# Editing a minibinder against Streptobacillus dihydrofolate reductase

The target was dihydrofolate reductase from Streptobacillus.

Target sequence: MIHIVVAVGENNEIGKDNKMLWHNSEELRFFRKLTLNHKIVMGKNTYLSIGRPLDLRENIVISTTLEENEDIYVLRNIDKILEKYVDSDEIIYVIGGENIYKQFLKYTEKIYLSKIDGKFPDADRYFPSINYDEYSTEVVNYNTFKLYIYTRRKDE

Starting binder: LQYIKDAEEIVEELESIKKRLMKIVKELNSAGKLNDAKVVIDIYFEVDLSQFQLSMIVVELKDEQ

This is the structural model for those sequences.
Amino acid sequence: MIHIVVAVGENNEIGKDNKMLWHNSEELRFFRKLTLNHKIVMGKNTYLSIGRPLDLRENIVISTTLEENEDIYVLRNIDKILEKYVDSDEIIYVIGGENIYKQFLKYTEKIYLSKIDGKFPDADRYFPSINYDEYSTEVVNYNTFKLYIYTRRKDE
Amino acid sequence: LQYIKDAEEIVEELESIKKRLMKIVKELNSAGKLNDAKVVIDIYFEVDLSQFQLSMIVVELKDEQ
């Protein structure tokens, strides 16, 4: 199963590939708790903006230019992820950026969207629009952000 | 700038601290002190979060040079 995890500003801002738009420790703890001991998938620019691999997670980077090493797996496109995980009981988390979110969105069973208070007009990257009719919505209130959990409705 | 280099060095020092914390966890588990091991695991994860945040700041500062 493919899940997305994303933090957005009020206008769906996700930031720049190598700059954070906000600092929210509570949301980062949620992100770690959700993704810990799972496979995570990201684009090259998201990986580079973090500056290091994330501990206790299998780091998969989609890139045409990066080389694999002991810390990361590299795939040239998303096809192997789709082939293995779309119909699997194993959960893999997509963590950005914008282009990677766009590629995975139609295959995603669940979206964890943290809405950060504030507007960030300097942003140049955004989370894609979703068709909310395709999803059921759960809302969880944290102290410093609101979590929206979108679960894809099954056809019956 | 020296503060950028200092921050990079601190990120690497935090990695060393995390390794030492995990060694302590293993020793506490071997001694049957399971509740103490859980506390040290929580400390490990707070260090890891701080390291992650500092690493992102280092990337941002280097891009501004």
């Amino acid at each position: 199963m493919i899940h997305i995890v994303v933090a957005v500003g009020e206008n769906n801002e996700i930031g720049k590939d190598n700059k954070m738009l906000w600092h929210n420790s509570e949301e980062l703890r949620f992100f770690r708790k959700l993704t810990l001991n799972h496979k995570i998938v990201m684009g090259k620019n998201t990986y580079l903006s973090i500056g290091r691999p994330l501990d206790l997670r299998e780091n998969i980077v989609i890139s045409t230019t990066l080389e694999e090493n002991e810390d990361i797996y590299v795939l040239r496109n998303i096809d192997k992820i789709l082939e293995k995980y779309v119909d699997s009981d194993e959960i893999i988390y997509v963590i950005g950026g914008e282009n990677i979110y766009k590629q995975f969105l139609k295959y995603t069973e669940k979206i964890y969207l943290s809405k950060i208070d504030g507007k960030f007009p300097d942003a140049d990257r955004y989370f894609p629009s979703i068709n909310y009719d395709e999803y059921s919505t759960e809302v969880v209130n944290y102290n410093t952000f609101k979590l929206y959990i979108y679960t894809r409705r099954k056809d019956e | 700038l020296q503060y950028i280099k200092d921050a990079e060095e601190i990120v690497e020092e935090l990695e060393s601290i995390k390794k030492r914390l995990m060694k302590i966890v293993k020793e506490l588990n071997s001694a049957g002190k399971l509740n103490d091991a859980k506390v040290v695991i929580d400390i490990y994860f707070e260090v890891d979060l701080s390291q992650f945040q500092l690493s992102m700041i280092v990337v941002e500062l280097k891009d501004e040079q």

All structures and binding effects described here were predicted by computer, not measured.

## Candidate 1

Glutamine in place of Glu60 and tyrosine in place of Asp63, both in the binder's second helix, ranked better than the start. Gln60 still lay against target Lys19 and added a hydrogen bond to the Met20 backbone. Tyr63 reached target Asp17, whereas aspartate had made no lasting contact. Either edit may have helped, and the pair became the current lead.

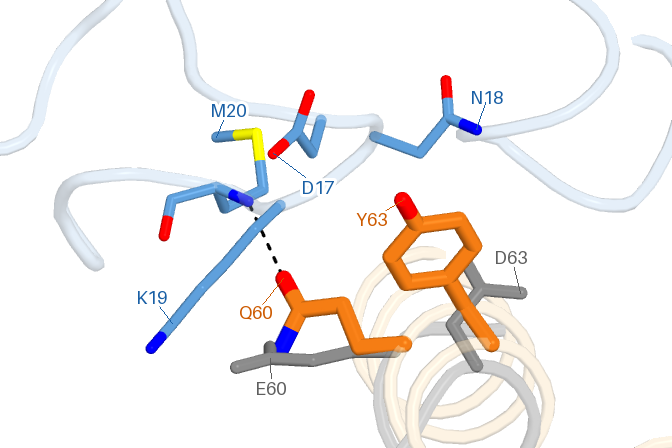
Glutamine in place of Glu60 and tyrosine in place of Asp63 near target Asp17, Lys19 and Met20, with old side chains gray, new ones orange and target residues blue. The close-ups each come from a single predicted structure, whose polar contacts are dashed; a bond that most other predictions lack is treated as absent in the text.

## Candidate 2

Glycine in place of Asp48 with phenylalanine in place of Leu49 was predicted to be very harmful. Asp48 had paired with target Arg32, and Leu49 had rested on target Leu28 and Arg29. The edited binder could not be placed reliably, so helix loosening by glycine and crowding by phenylalanine remained guesses.

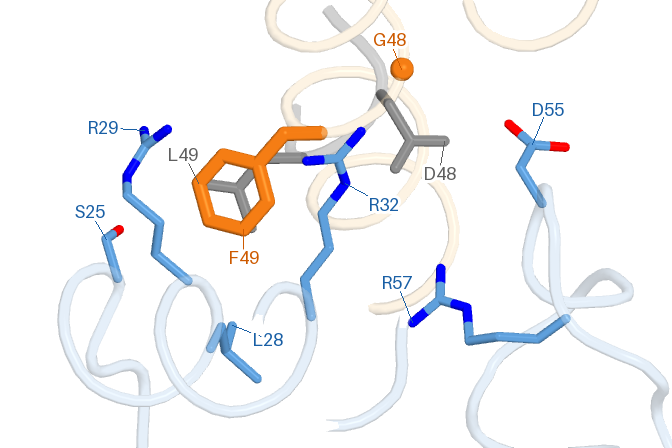
Glycine in place of Asp48 and phenylalanine in place of Leu49 near target Leu28, Arg29 and Arg32.

## Candidate 3

With glutamine in place of Phe45 and aspartate in place of Glu46, the ranking hardly moved. Gln45 still touched target Arg32 but lost phenylalanine's backbone hydrogen bond to it and the packing on Leu36 and Leu56. Asp46 preserved the salt bridge to target Arg29, and binder Asp48 gained one to Arg57, perhaps offsetting the losses. Neither edit was kept.

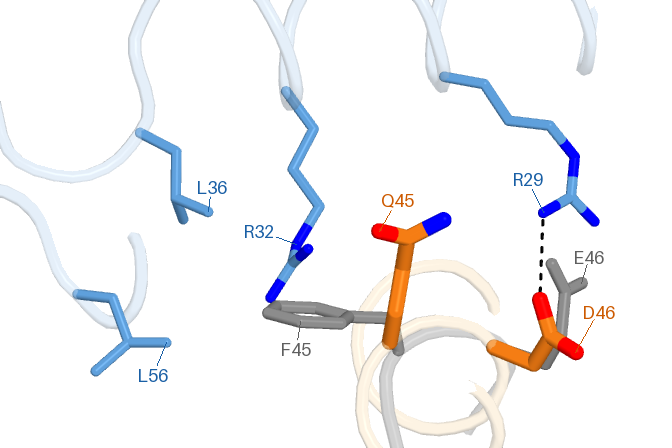
Glutamine in place of Phe45 and aspartate in place of Glu46 near target Arg29, Arg32, Leu36 and Leu56.

## Candidate 4

Valine in place of Phe52 ranked better and became the current lead. The ring had touched target Leu28, Ile50 and Leu54, while valine reached only Leu54. Binder Val11 and Tyr63 also lost contact with target Arg52 and Asp17, respectively. A smaller hydrophobic group may have fitted more comfortably, but the contacts did not explain the gain.

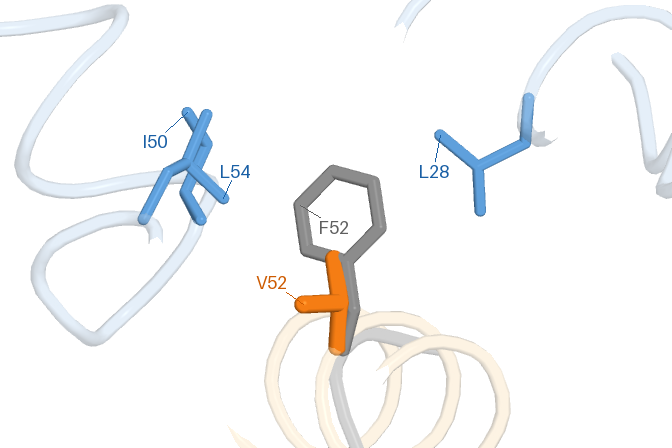
Valine in place of Phe52 beside target Leu28, Ile50 and Leu54.

## Candidate 5

Methionine in place of Leu49 plus asparagine in place of Gln60 ranked worse. Met49 still met target Leu28 and Arg29, and Asn60 retained both the Lys19 packing and the Met20 backbone hydrogen bond. With these partners unchanged, the cause was unclear, and neither edit could be singled out.

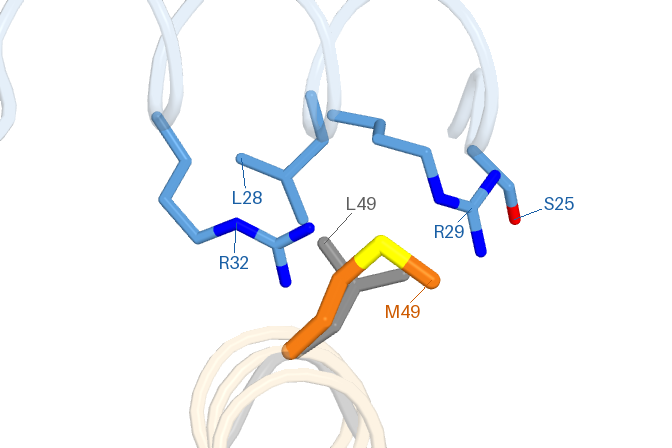
Methionine in place of Leu49 beside target Leu28 and Arg29.

## Candidate 6

Valine in place of Tyr63 was predicted to be harmless. In the current lead, tyrosine lay against target Asn18, while valine only grazed Asp17 and Asn18. The ring therefore seemed to add little, though with no gain from valine, Tyr63 stayed.

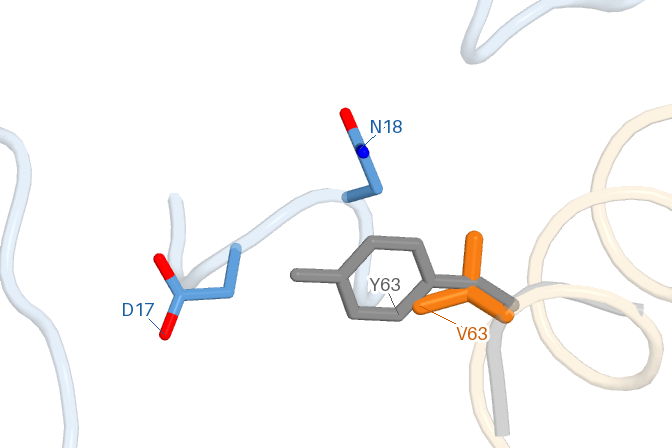
Valine in place of Tyr63 near target Asp17 and Asn18.

## Candidate 7

Serine in place of Glu46, together with phenylalanine in place of Gln60, ranked far worse. Ser46 lost the salt bridge to target Arg29 and merely brushed Arg32. Phe60 remained against target Lys19, but its ring could not hydrogen-bond to the Met20 backbone. Either polar loss could have been responsible.

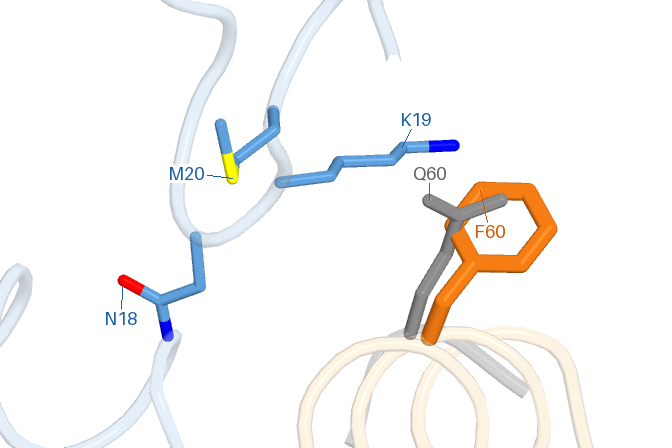
Phenylalanine in place of Gln60 beside target Asn18, Lys19 and Met20.

## Candidate 8

On its own, serine in place of Leu49 was predicted to be very harmful. Packing on target Leu28 and Arg29 gave way to a hydrogen bond with Arg32, while binder Asp48 gained a salt bridge to Arg57. Apparently the small, neutral side chain offered too little in exchange for leucine's nonpolar contact.

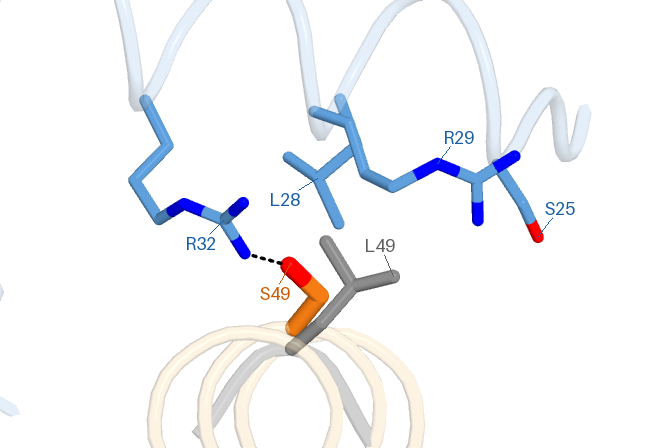
Serine in place of Leu49 near target Leu28, Arg29 and Arg32.

## Candidate 9

Aspartate in place of Leu49 ranked about level with the current lead. It too gave up target Leu28 and Arg29, but it packed against Arg32 and formed a salt bridge there. Binder Asp48 again reached Arg57, and Phe45 lost its backbone hydrogen bond to Arg32. Charge pairing plausibly compensated where serine's hydrogen bond had not. Leu49 was retained.

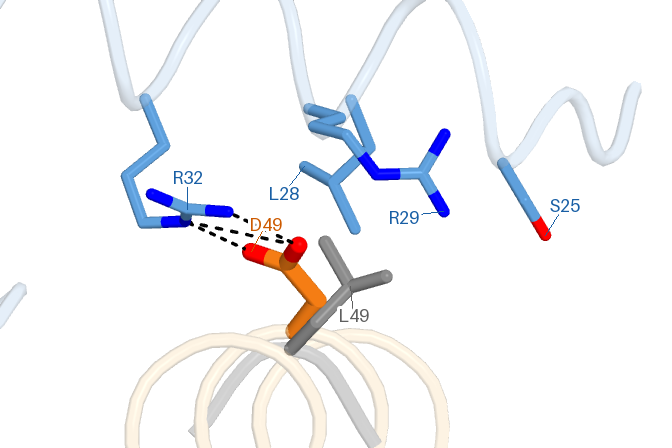
Aspartate in place of Leu49 near target Leu28, Arg29 and Arg32.

## Candidate 10

Aspartate in place of Phe45 and glutamate in place of Gln53 were together predicted to be helpful. Asp45 traded the backbone hydrogen bond to target Arg32 and the packing on Leu36 and Leu56 for a salt bridge to Arg32. Glu53 kept glutamine's hydrogen bond to target Ser25 and its contact with Leu28, while binder Asp48 now paired with Arg32 and Arg57. Extra negative charge probably suited this arginine-rich surface, although neither edit was tested alone. Both entered the current lead.

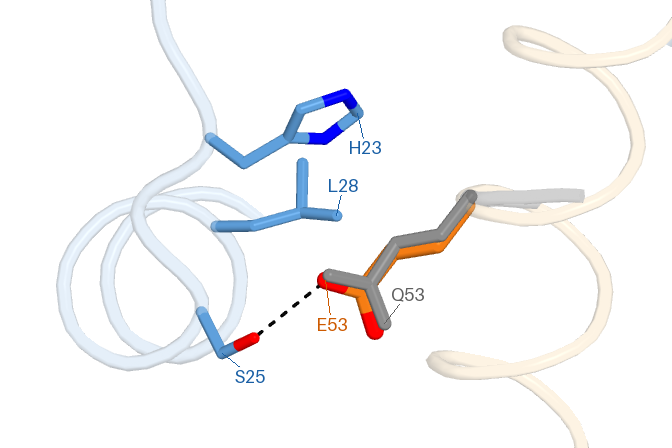
Glutamate in place of Gln53 near target His23, Ser25 and Leu28.

## Candidate 11

Histidine in place of Lys18, in the binder's first helix, ranked worse. Lysine's salt bridge to target Asp55 became simple packing. The shorter, mostly uncharged ring may have been a poor partner for that carboxylate, and the edit was dropped.

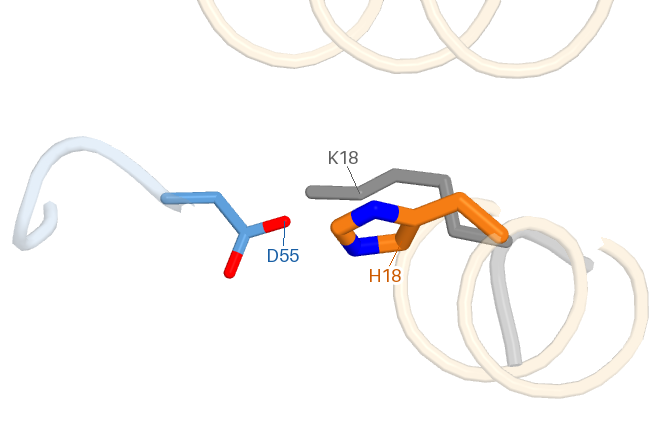
Histidine in place of Lys18 beside target Asp55.

## Candidate 12

Isoleucine in place of Leu49 was predicted to be harmless. It preserved the packing on target Leu28 and Arg29 and also touched Arg32, as might suit a similarly sized hydrophobic residue. The added contact brought no advantage, so leucine stayed.

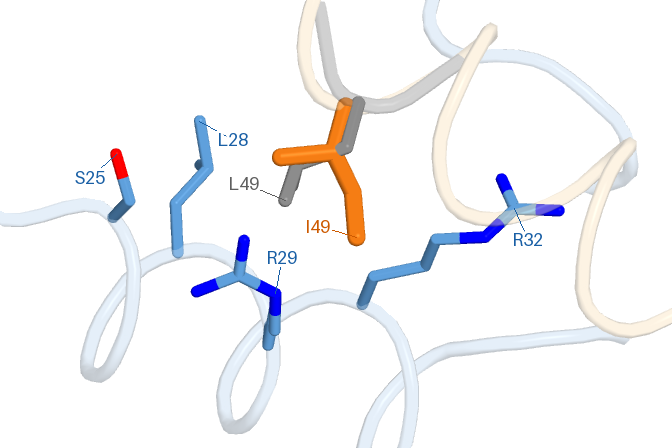
Isoleucine in place of Leu49 beside target Leu28, Arg29 and Arg32.

## Candidate 13

Methionine in place of Lys18 with leucine in place of Ile57 left the ranking essentially unchanged. Met18 lay against target Asp55 without a salt bridge, and binder position 57 switched from target His23 to Met20. Lost charge alone thus might not explain histidine's result: flexible methionine may have fitted better, or Leu57 may have compensated. Neither edit was carried forward.

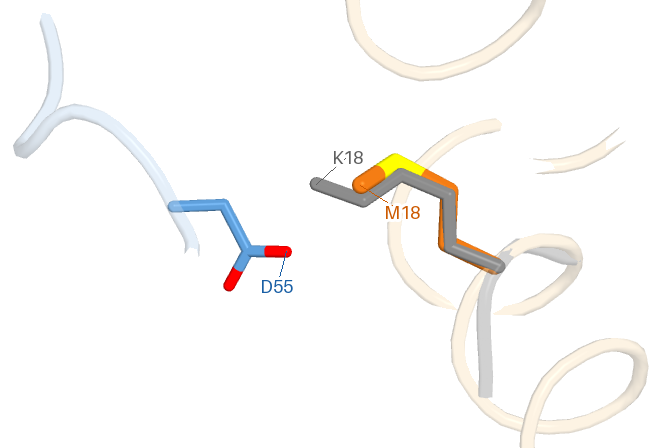
Methionine in place of Lys18 beside target Asp55.

## Candidate 14

Alanine in place of Asp48 ranked about the same as the current lead. Salt bridges to target Arg32 and Arg57 disappeared, but so did the like-charge proximity to target Asp55, and the effects may have cancelled. Binder Tyr44 gained packing on Leu56, while Asp45 lost packing on Arg32. Asp48 remained.

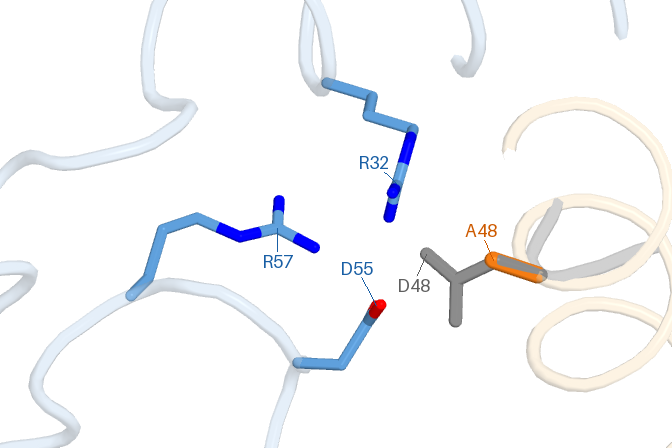
Alanine in place of Asp48 near target Arg32, Asp55 and Arg57.

## Candidate 15

Serine in place of Glu15 was predicted to be harmless but was not adopted. The salt bridge to target Arg52 became a hydrogen bond, which seemed sufficient, possibly because binder Glu12 still supplied an opposing charge.

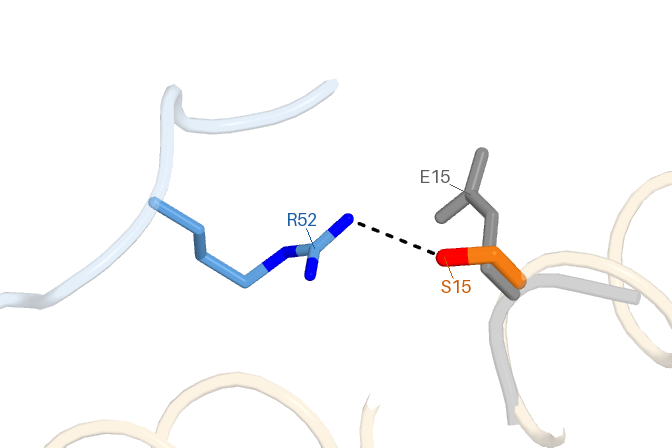
Serine in place of Glu15 beside target Arg52.

## Candidate 16

Leucine in place of Glu12 ranked neither better nor worse. The salt bridge to target Arg52 vanished, and leucine found no stable partner. Binder Lys18 came near the like-charged Arg52, and Tyr63 left target Asp17. Binder Glu15 may have covered the loss. The current lead stood.

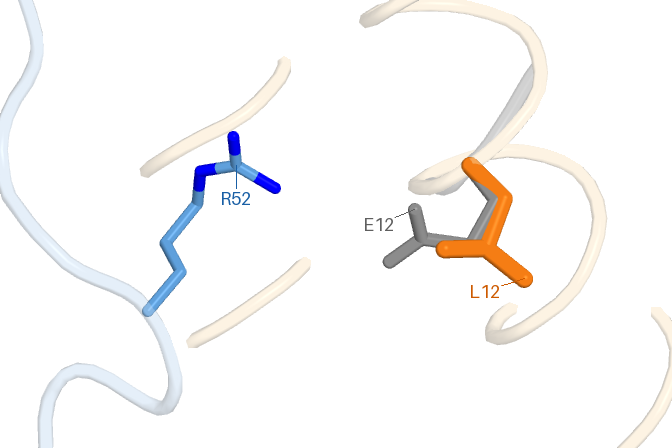
Leucine in place of Glu12 near target Arg52.

## The final design

Candidate 10 was the best overall, ranking far better than the start with a confidently predicted interface. It carried Asp45, Val52, Glu53, Gln60 and Tyr63.

Final binder: LQYIKDAEEIVEELESIKKRLMKIVKELNSAGKLNDAKVVIDIYDEVDLSQVELSMIVVQLKYEQ

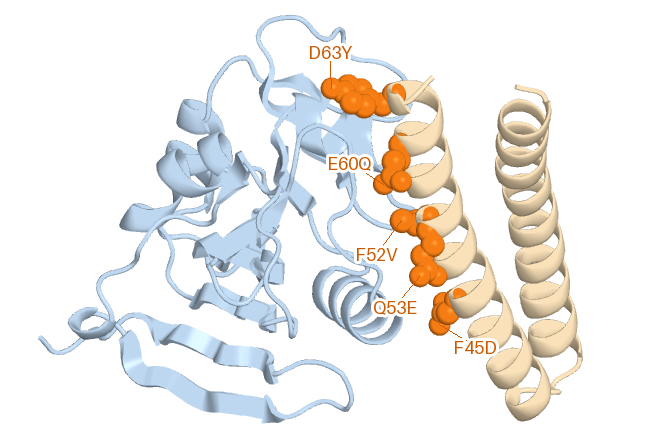
The final complex, with the target pale blue, the binder pale orange and side chains that differ from the start as orange spheres.

## What the target wants

The predictions favored a second helix with acidic residues facing the target's arginines: Asp45 at Arg32, and an acid at position 46 for Arg29. Position 49 needed either a branched hydrophobic side chain against target Leu28 and Arg29 or an aspartate pairing with Arg32. At position 52, valine was preferred to phenylalanine beside target Leu54. Binder Glu53 hydrogen-bonded to target Ser25, and Gln60 to the Met20 backbone, though each arrived with another edit. Binder Tyr44, Gln51, Ser55, Met56 and Val59 also lined the modelled interface but were never varied.

In the first helix, lysine was favored over histidine at position 18, opposite target Asp55. Binder Glu12, Glu15, Asp48 and Tyr63 each tolerated a replacement.

The predictions argued most directly against serine at position 49 and histidine at 18. They also disfavored Gly48 with Phe49, Met49 with Asn60, and Ser46 with Phe60, although only as pairs.